# Shaping a nanobody interface against CutA

The target is the divalent-cation tolerance protein CutA from Alteromonadales: MDTACYLVLTTFPDQDSAQDFAQQVVEKKLAACVNILPQLRSVYRWQDKIESSQEVQLQIKTNLRCINPLQCFLRKEHPYDCPEYIALPIEQGASDYLKWLNDSLQ

The starting nanobody, numbered sequentially along its chain rather than by an antibody scheme: QVQLQESGGGLVQAGGSLRLSCAASGTISKKNLMGWYRQAPGKEREFVATIYYNGIAKYADSVKGRFTISRDNAKNTVYLQMNSLKPEDTAVYYCAVVVYRGPGAAHYEEYWGQGTQVTVSS

Computed backbone of the complex, before any changes:
């Protein structure tokens, strides 16, 4: 029985910190793959002001077994006090890809 | 309030070494980024090196292989070991600390030291 797969979204302030985090989670088998998308423009309300900043987005492919360990590691290593961590279930995908994804994880 | 105190600057011959220190006092988040910037006479301030609280470091291309940034989290102190110094390294070196308080990069706290002079003679 295959473990349910998840797409996790988070953002980092720069490419170097994002790259380092991505490498670590793949090495620790907390993620099978991390896509790093540069030049993200974030617009949000913080303390009654609308803020705008350039960030880097990580799209992390993982599974249900790794969701909590990955979040714990992110909370420890992420430079923000309040980092984004949003996990979305992958409802459908190519079976050979999802098998590889699960085989790549702890 | 966070205050930054740089030390270790001075006059040195080309090829020599110096070690800069910057101690942060006051209340700061553990998850911070410390770094060094420099400004030569008549030029704009430029990035030299930064180091995250977990040890991830980044360097300007002009100093890679010659400069090493490190930190002691127990003392809230960042160091810059400068080897193989060149006359073009002559500048005022500034310590900086950055903290990201909110959920994104736009809302951070930024603190600067007063600078320490580094002069490299031929």
């Amino acid at each position: 029985m295959d473990t349910a797969c998840y797409l996790v979204l988070t953002t980092f302030p720069d490419q170097d910190s994002a790259q380092d985090f991505a490498q670590q989670v793949v090495e620790k088998k907390l993620a099978a793959c991390v896509n790093i998308l540069p030049q993200l423009r974030s617009v949000y309300r913080w303390q009654d002001k609308i803020e705008s900043s350039q960030e880097v987005q990580l799209q992390i492919k993982t599974n249900l077994r790794c969701i909590n360990p990955l979040q714990c590691f992110l909370r420890k290593e992420h430079p923000y006090d309040c980092p984004e961590y949003i996990a979305l279930p992958i409802e459908q995908g190519a079976s050979d890809y999802l098998k590889w994804l699960n085989d790549s994880l702890q | 309030q966070v205050q930054l105190q740089e030390s270790g600057g001075g006059l040195v011959q080309a090829g020599g070494s110096l070690r800069l220190s910057c101690a942060a006092s006051g209340t700061i988040s553990k998850k911070n980024l410390m770094g060094w910037y420099r400004q030569a006479p008549g030029k704009e301030r430029e990035f030299v090196a930064t180091i995250y609280y977990n040890g991830i470091a980044k360097y300007a291309d002009s100093v890679k292989g010659r400069f090493t940034i490190s930190r002691d989290n127990a003392k809230n102190t960042v160091y810059l070991q400068m080897n193989s110094l060149k006359p073009e390294d002559t500048a005022v070196y500034y310590c900086a600390v950055v903290v990201y308080r909110g959920p994104g990069a736009a809302h951070y706290e930024e603190y600067w030291g007063q600078g320490t002079q580094v002069t490299v003679s031929s």

The structures here are computed, not measured, so read every effect on binding as a prediction.

## Contacts with the target's helices and strands

The first mutant carries N54D in the binder's CDR2, where N54 hydrogen-bonds to E77 on a target helix. The replacement lowers predicted affinity, and the starting design remains the incumbent. The mutant cannot be placed reliably on the target. Aspartate has nearly the shape of asparagine, but it probably fails here because it trades a hydrogen-bond donor for a negative charge facing a glutamate.

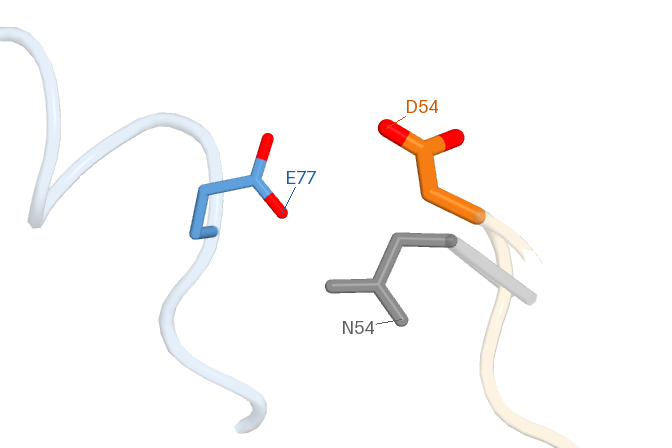
N54D, laid onto the earlier design's pose beside target E77, with the old side chain gray, the new one orange and the target blue. Here and below, any dashes link polar atoms that lie close in one sampled model; the text goes by what most predictions agree on, which may be fewer bonds.

H107S replaces a CDR3 histidine that hydrogen-bonds to target W46 and Q47 and rests against W46. This mutant is predicted to bind more strongly and becomes the incumbent. Serine keeps the W46 packing and bonds to target Y44 through both backbone and side chain. That pairing with the strand seems to outweigh the loss of histidine's bonds and of minor contacts at binder K31 and Y53.

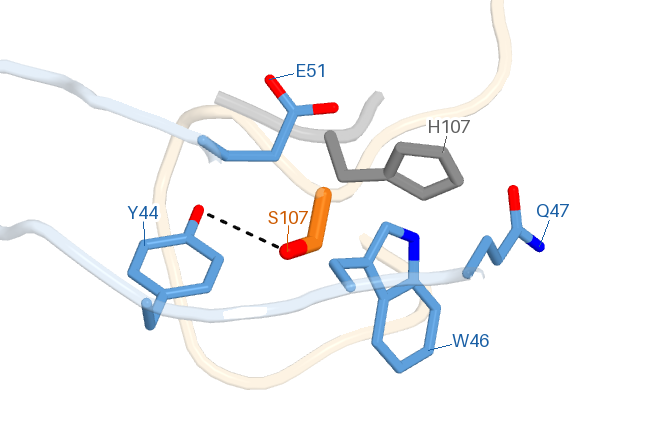
H107S with target Y44, W46, Q47 and E51.

R101H and A105E come together in CDR3. R101 forms a salt bridge with target D81, while A105 lies against target P13 and E55 and bonds through its backbone to E55 and Y80. The pair severely impairs predicted binding, and no dependable pose emerges. Either could be responsible: histidine is shorter than arginine and mostly neutral, and glutamate would bring a like charge toward E55.

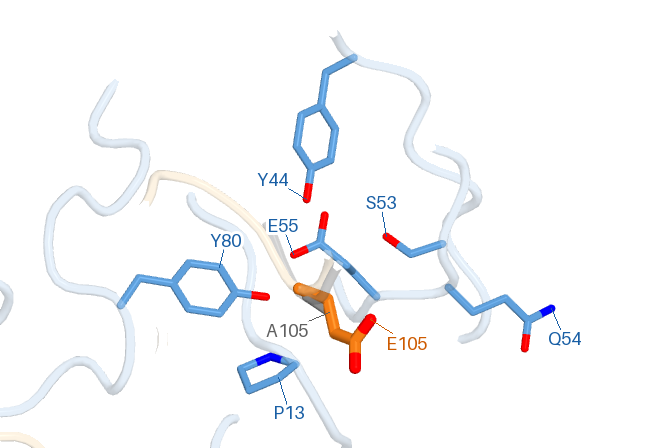
A105E with target P13, E55 and Y80.

Next are Y100F and P103W. Binder Y100 lies on the target's loop residues P13, P79 and Y80 and makes a backbone hydrogen bond with D81; binder P103 leans on target W46. Grafting both onto the incumbent loosens its modelled grip. F100 keeps all the tyrosine's contacts, W103 touches Y44 as well as W46, and binder G102 gains a backbone bond to target C82. These contacts do not explain the decline, though losing proline's rigidity might.

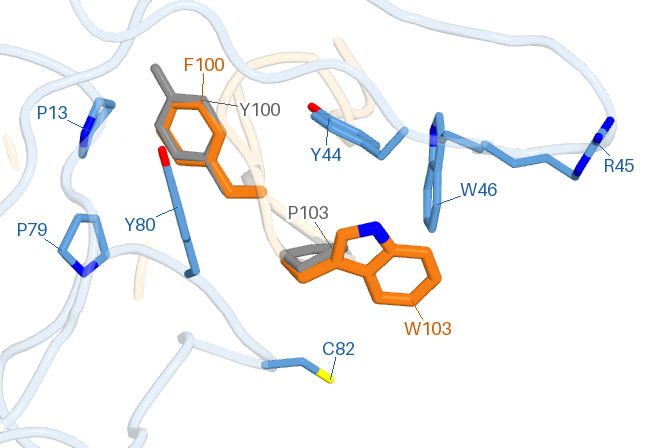
P103W and Y100F with target P13, Y44, W46, P79 and Y80.

## Side-chain and backbone anchors

Y52I replaces a CDR2 tyrosine that hydrogen-bonds to target D14 and packs against D14, S17 and P79. Its predicted effect on binding is unfavorable. Isoleucine only grazes S17, apparently lacking both the reach to span these residues and a hydroxyl for D14.

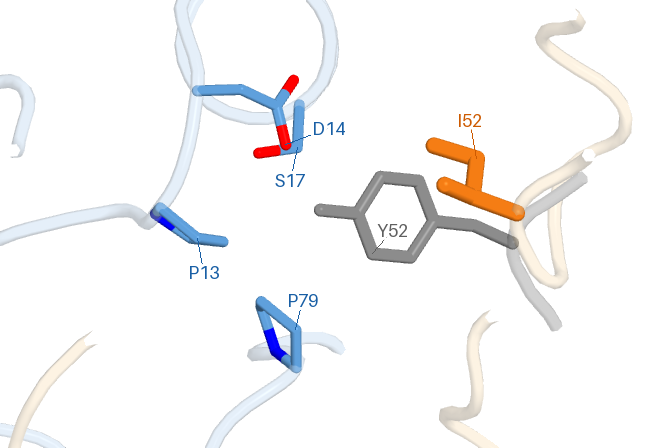
Y52I with target D14, S17 and P79.

G102I and S107V place branched side chains in CDR3. G102 lies at the edge of contact with target W46, Y80, D81 and C82, while S107 bonds to Y44 and touches W46. The predicted outcome is a large loss of affinity, with no trustworthy pose. Isoleucine may restrict the loop, and valine lacks serine's hydroxyl, but this mutant cannot separate the two effects.

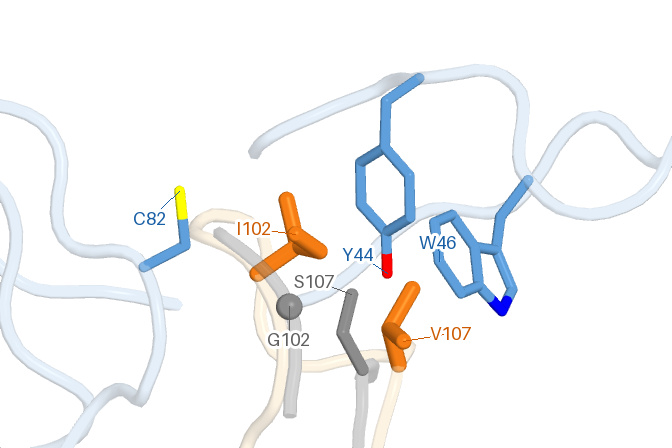
G102I and S107V with target Y44, W46 and C82.

S107G removes the side chain that bonds to target Y44 and rests on W46. The replacement lowers computed affinity. Only the backbone bond to Y44 survives, which suggests that serine offers more than small size: its side-chain contacts count too.

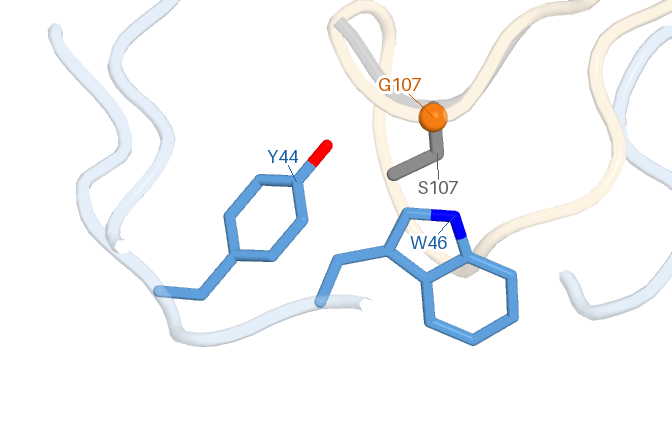
S107G with target Y44 and W46.

K31G falls in CDR1, where the lysine packs against target H78 and hydrogen-bonds to the backbone of R75, H78 and Y80. This mutant is expected to bind more weakly than the incumbent. Glycine merely brushes H78 and P79, and binder I56 loses contact with target D16. Lysine probably suits this spot because its amino group can reach the carbonyls exposed where a target helix ends.

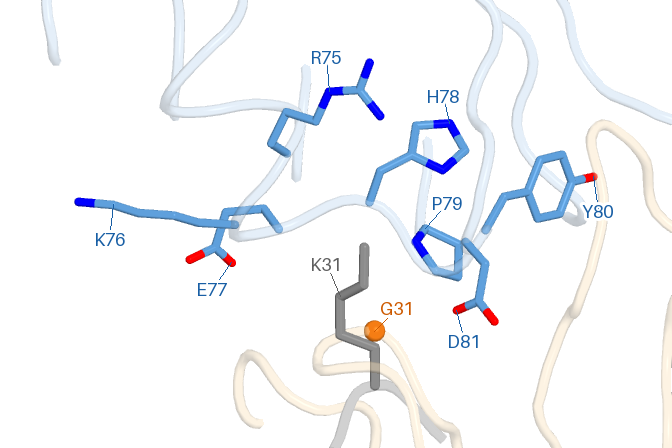
K31G with target R75, H78, P79 and Y80.

## The target's P13, P79 and Y80 patch and neighboring helices

Y100N and A105N alter two CDR3 residues that share target P13: Y100 also covers P79 and Y80, and A105 also meets E55 and Y80. Introduced together, they impair predicted binding. N105 keeps alanine's contacts and adds bonds to the backbone of P13 and Q54, but N100 loses the packing on both prolines. Several CDR2 contacts also shift. The new hydrogen bonds may not repay the loss of an aromatic ring over a nonpolar surface.

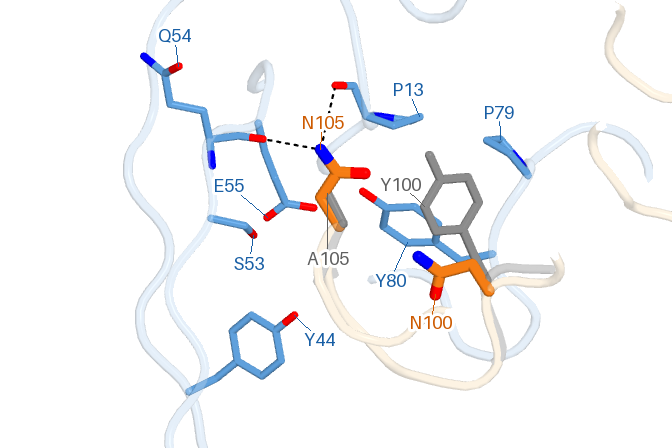
A105N and Y100N with target P13, Q54, E55, P79 and Y80.

Y52M and Y100R replace two tyrosines, the first touching target D14, S17 and P79, the second P13, P79 and Y80. Grafting them onto the incumbent weakens its predicted hold. M52 makes no lasting contact, and R100 keeps only Y80 and the backbone bond to D81. Binder K58 gains a salt bridge to target D16, and binder S107 trades its backbone bond with Y44 for a bond to E51. Flexible chains seem poor substitutes for these rings, although neither replacement is isolated.

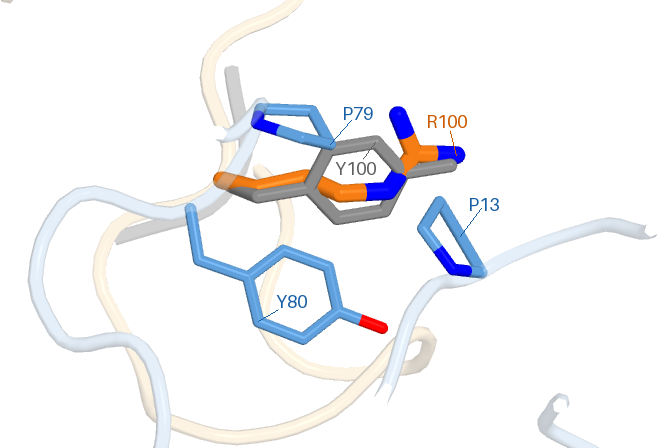
Y100R with target P13, P79 and Y80.

Y53W and I56V both lie in CDR2. In the incumbent, Y53 has no consistent target contact, while I56 rests on the target's helical D16 and D20. The computed effect is strongly favorable, and this mutant becomes the incumbent. W53 packs against target E77 and P79, V56 keeps both aspartate contacts, and binder N54 recovers the bond to E77 that it had in the starting design. The larger indole plausibly bridges a gap, but the credit belongs to the pair.

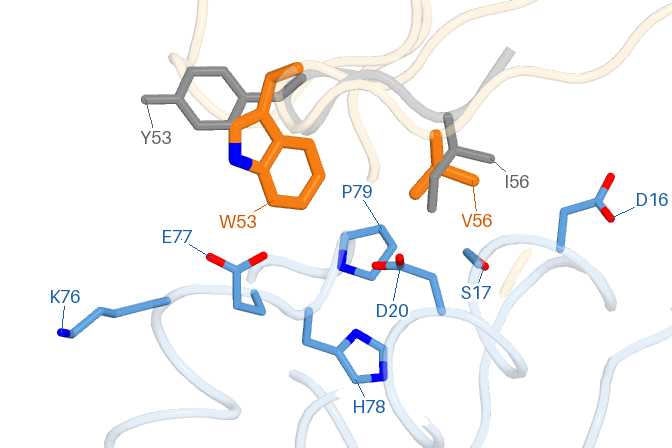
I56V and Y53W with target D16, D20, E77 and P79.

Y100E stands alone, replacing the ring that covers target P13, P79 and Y80 beside the backbone bond to D81. A large loss of affinity is predicted, and the mutant finds no convincing pose. Glutamate probably both uncovers the nonpolar patch and brings negative charge near D81. This fits the declines seen in the mutants carrying asparagine or arginine here.

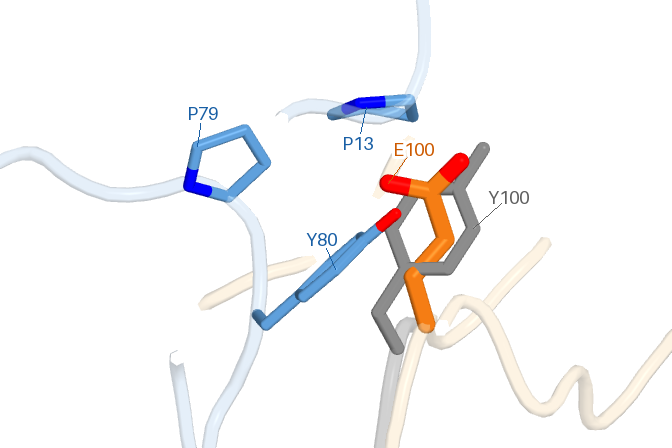
Y100E with target P13, P79 and Y80.

K58S is paired with Y100F. In CDR2, K58 only skims target D16, while Y100 occupies its patch on P13, P79 and Y80. Together the replacements raise predicted affinity, and both pass into the new incumbent. S58 hydrogen-bonds to D16 and F100 preserves the tyrosine's contacts, though binder Y52 loses its packing on D14. The new bond is a plausible source of the gain. Y100F has now appeared in one weaker and one stronger mutant, so its own effect is unresolved, but the hydroxyl looks dispensable.

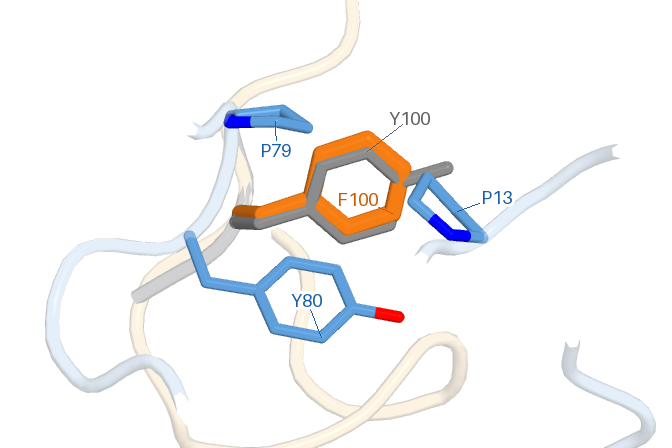
Y100F with target P13, P79 and Y80.

V56Y enlarges the CDR2 residue lying against target D16 and D20. This mutant is predicted to bind far more weakly than the incumbent. Tyrosine touches the same two residues, so the contacts give no clear explanation. A large ring may be hard to accommodate where valine and isoleucine fit.

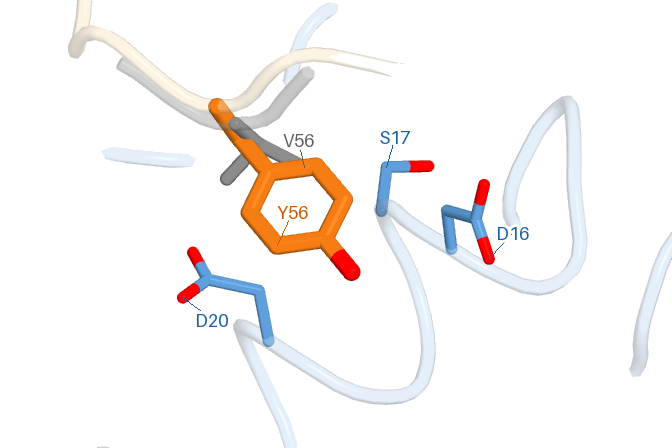
V56Y with target D16, S17 and D20.

## The CDR3 loop and the CDR2 flank

G102I now appears by itself, replacing the glycine that lightly touches target W46, Y80, D81 and C82. It sharply impairs modelled binding. Isoleucine makes no firmer contact, and its neighbors shift: binder F100 loses its backbone bond to D81, P103 leaves Y44 and meets C82, and A105 leaves P13. The side chain appears to distort the loop, which could also account for the earlier result with S107V.

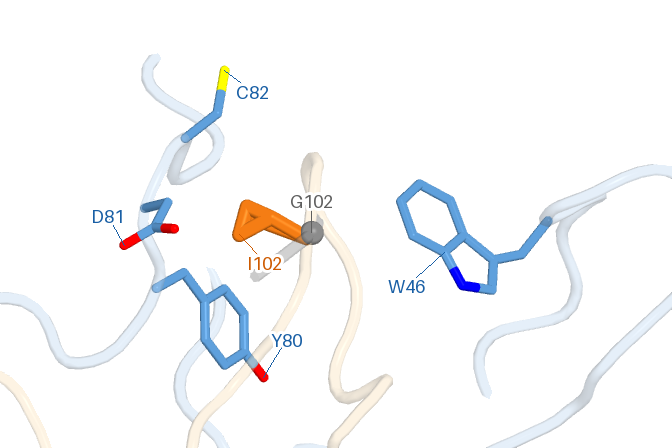
G102I with target W46, Y80, D81 and C82.

G104E replaces another CDR3 glycine, which sits just within reach of target Y44, E55 and Y80. Grafted onto the incumbent, it loosens the predicted grip. Glutamate bonds to target T11 and packs against Y44 and E55, but its charge lies close to the target's E55 and E84. Binder P103 also loses Y44, and S107 loses a bond to E51. Repulsion and loop displacement probably outweigh the added contacts.

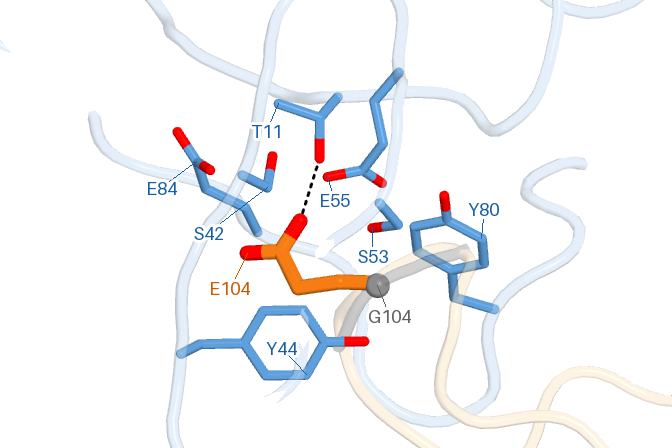
G104E with target T11, Y44, E55 and E84.

F100A and A106Y shrink one CDR3 side chain and enlarge another. F100 covers target P13, P79 and Y80 and bonds through its backbone to D81; A106 touches target E51 and makes a backbone bond to Y44. The predicted effect is strongly unfavorable. A100 retains only Y80, and Y106 packs on Y44 without the bond. Although binder K31 regains a bond to the Y80 backbone, R101 loses its salt bridge and P103 and A105 each lose packing. The whole loop seems to be unseated, by either replacement or both.

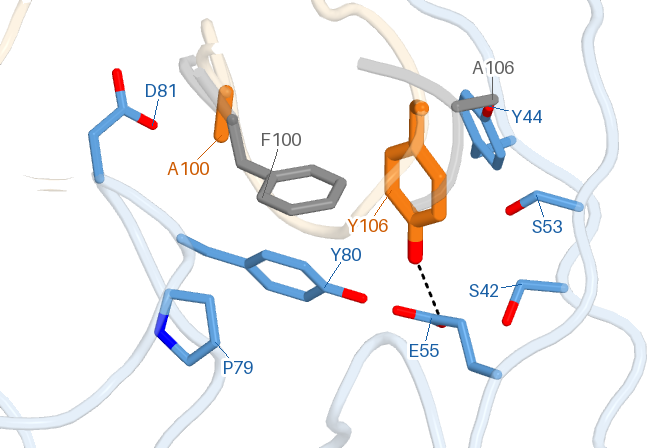
A106Y and F100A with target Y44, P79, Y80 and D81.

G102F puts an aromatic ring on the glycine bordering target W46, Y80, D81 and C82. The computed outcome is a large drop in affinity. Phenylalanine does pack against W46 and C82, and binder K31 bonds to the Y80 backbone, so the contacts alone do not account for it. Taken with isoleucine, the result suggests that the loop needs glycine's small size or backbone freedom.

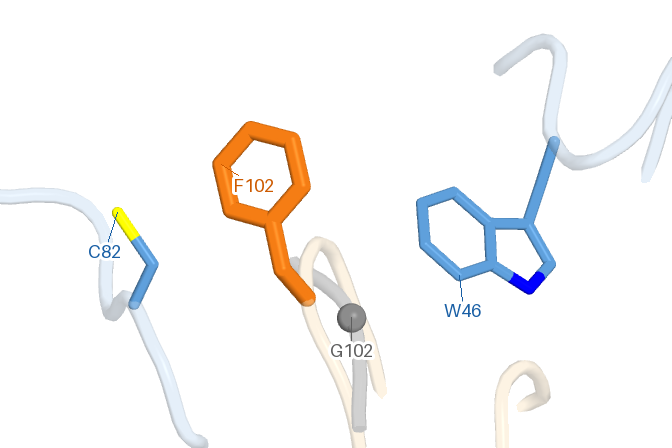
G102F with target W46 and C82.

S58F replaces the CDR2 serine that hydrogen-bonds to target D16. It greatly lowers predicted affinity. The ring lies against target D14 and D16, but the hydrogen bond is gone. Covering two carboxylates with a nonpolar group probably costs them water without supplying a polar partner.

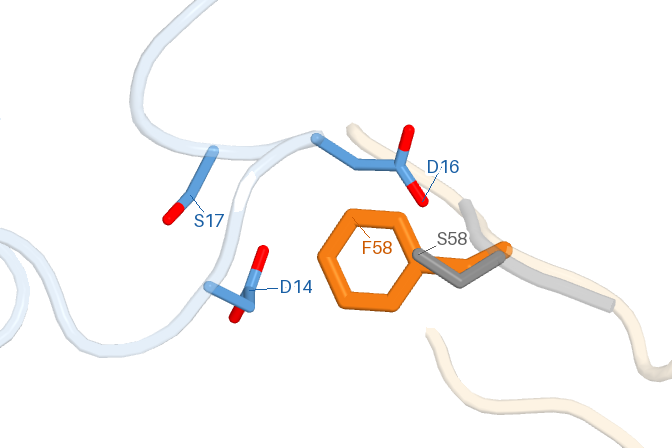
S58F with target D14, D16 and S17.

## What CutA wants from a binder

The best design carries Y53W, I56V, K58S, Y100F and H107S. It has a confidently modelled interface and is predicted to bind far more strongly than the starting nanobody.

Its sequence is: QVQLQESGGGLVQAGGSLRLSCAASGTISKKNLMGWYRQAPGKEREFVATIYWNGVASYADSVKGRFTISRDNAKNTVYLQMNSLKPEDTAVYYCAVVVFRGPGAASYEEYWGQGTQVTVSS

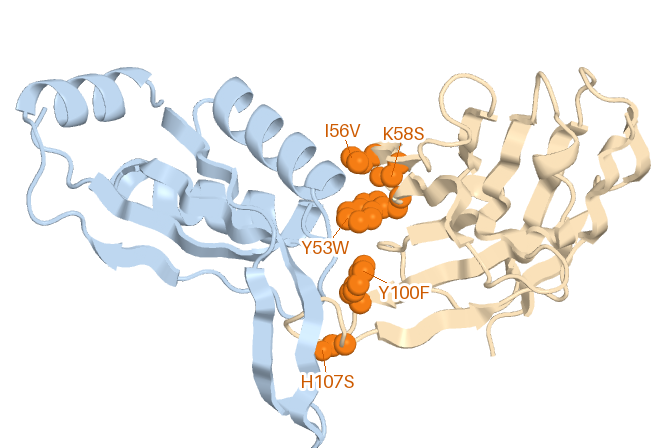
The final complex, with the target pale blue, the binder pale orange and the side chains that differ from the start as orange spheres.

The predictions favor aromatic rings around the target's prolines. Binder position 100 takes phenylalanine or tyrosine over P13, P79 and Y80, and position 52 takes a tyrosine that touches P79 and bonds to D14. Tryptophan at 53, against E77 and P79, is favored in combination with a compact valine at 56.

Around these rings, the models favor well-placed hydrogen-bond donors. Binder K31 reaches the target backbone at R75 and H78, N54 meets E77, S58 meets D16, and S107 bonds to Y44 and E51 while resting on W46. R101 supplies a salt bridge to D81, although it is never varied alone.

CDR3 appears to work best with G102, P103, G104, A105 and A106 left intact, so that the loop lies close to the target's strands and its backbone can bond to Y44, E55 and Y80. The predictions argue against acidic side chains at binder positions 54, 100 and 104, which face an already acidic surface, and against bulky ones at 56, 58 and 102, even where they add contacts.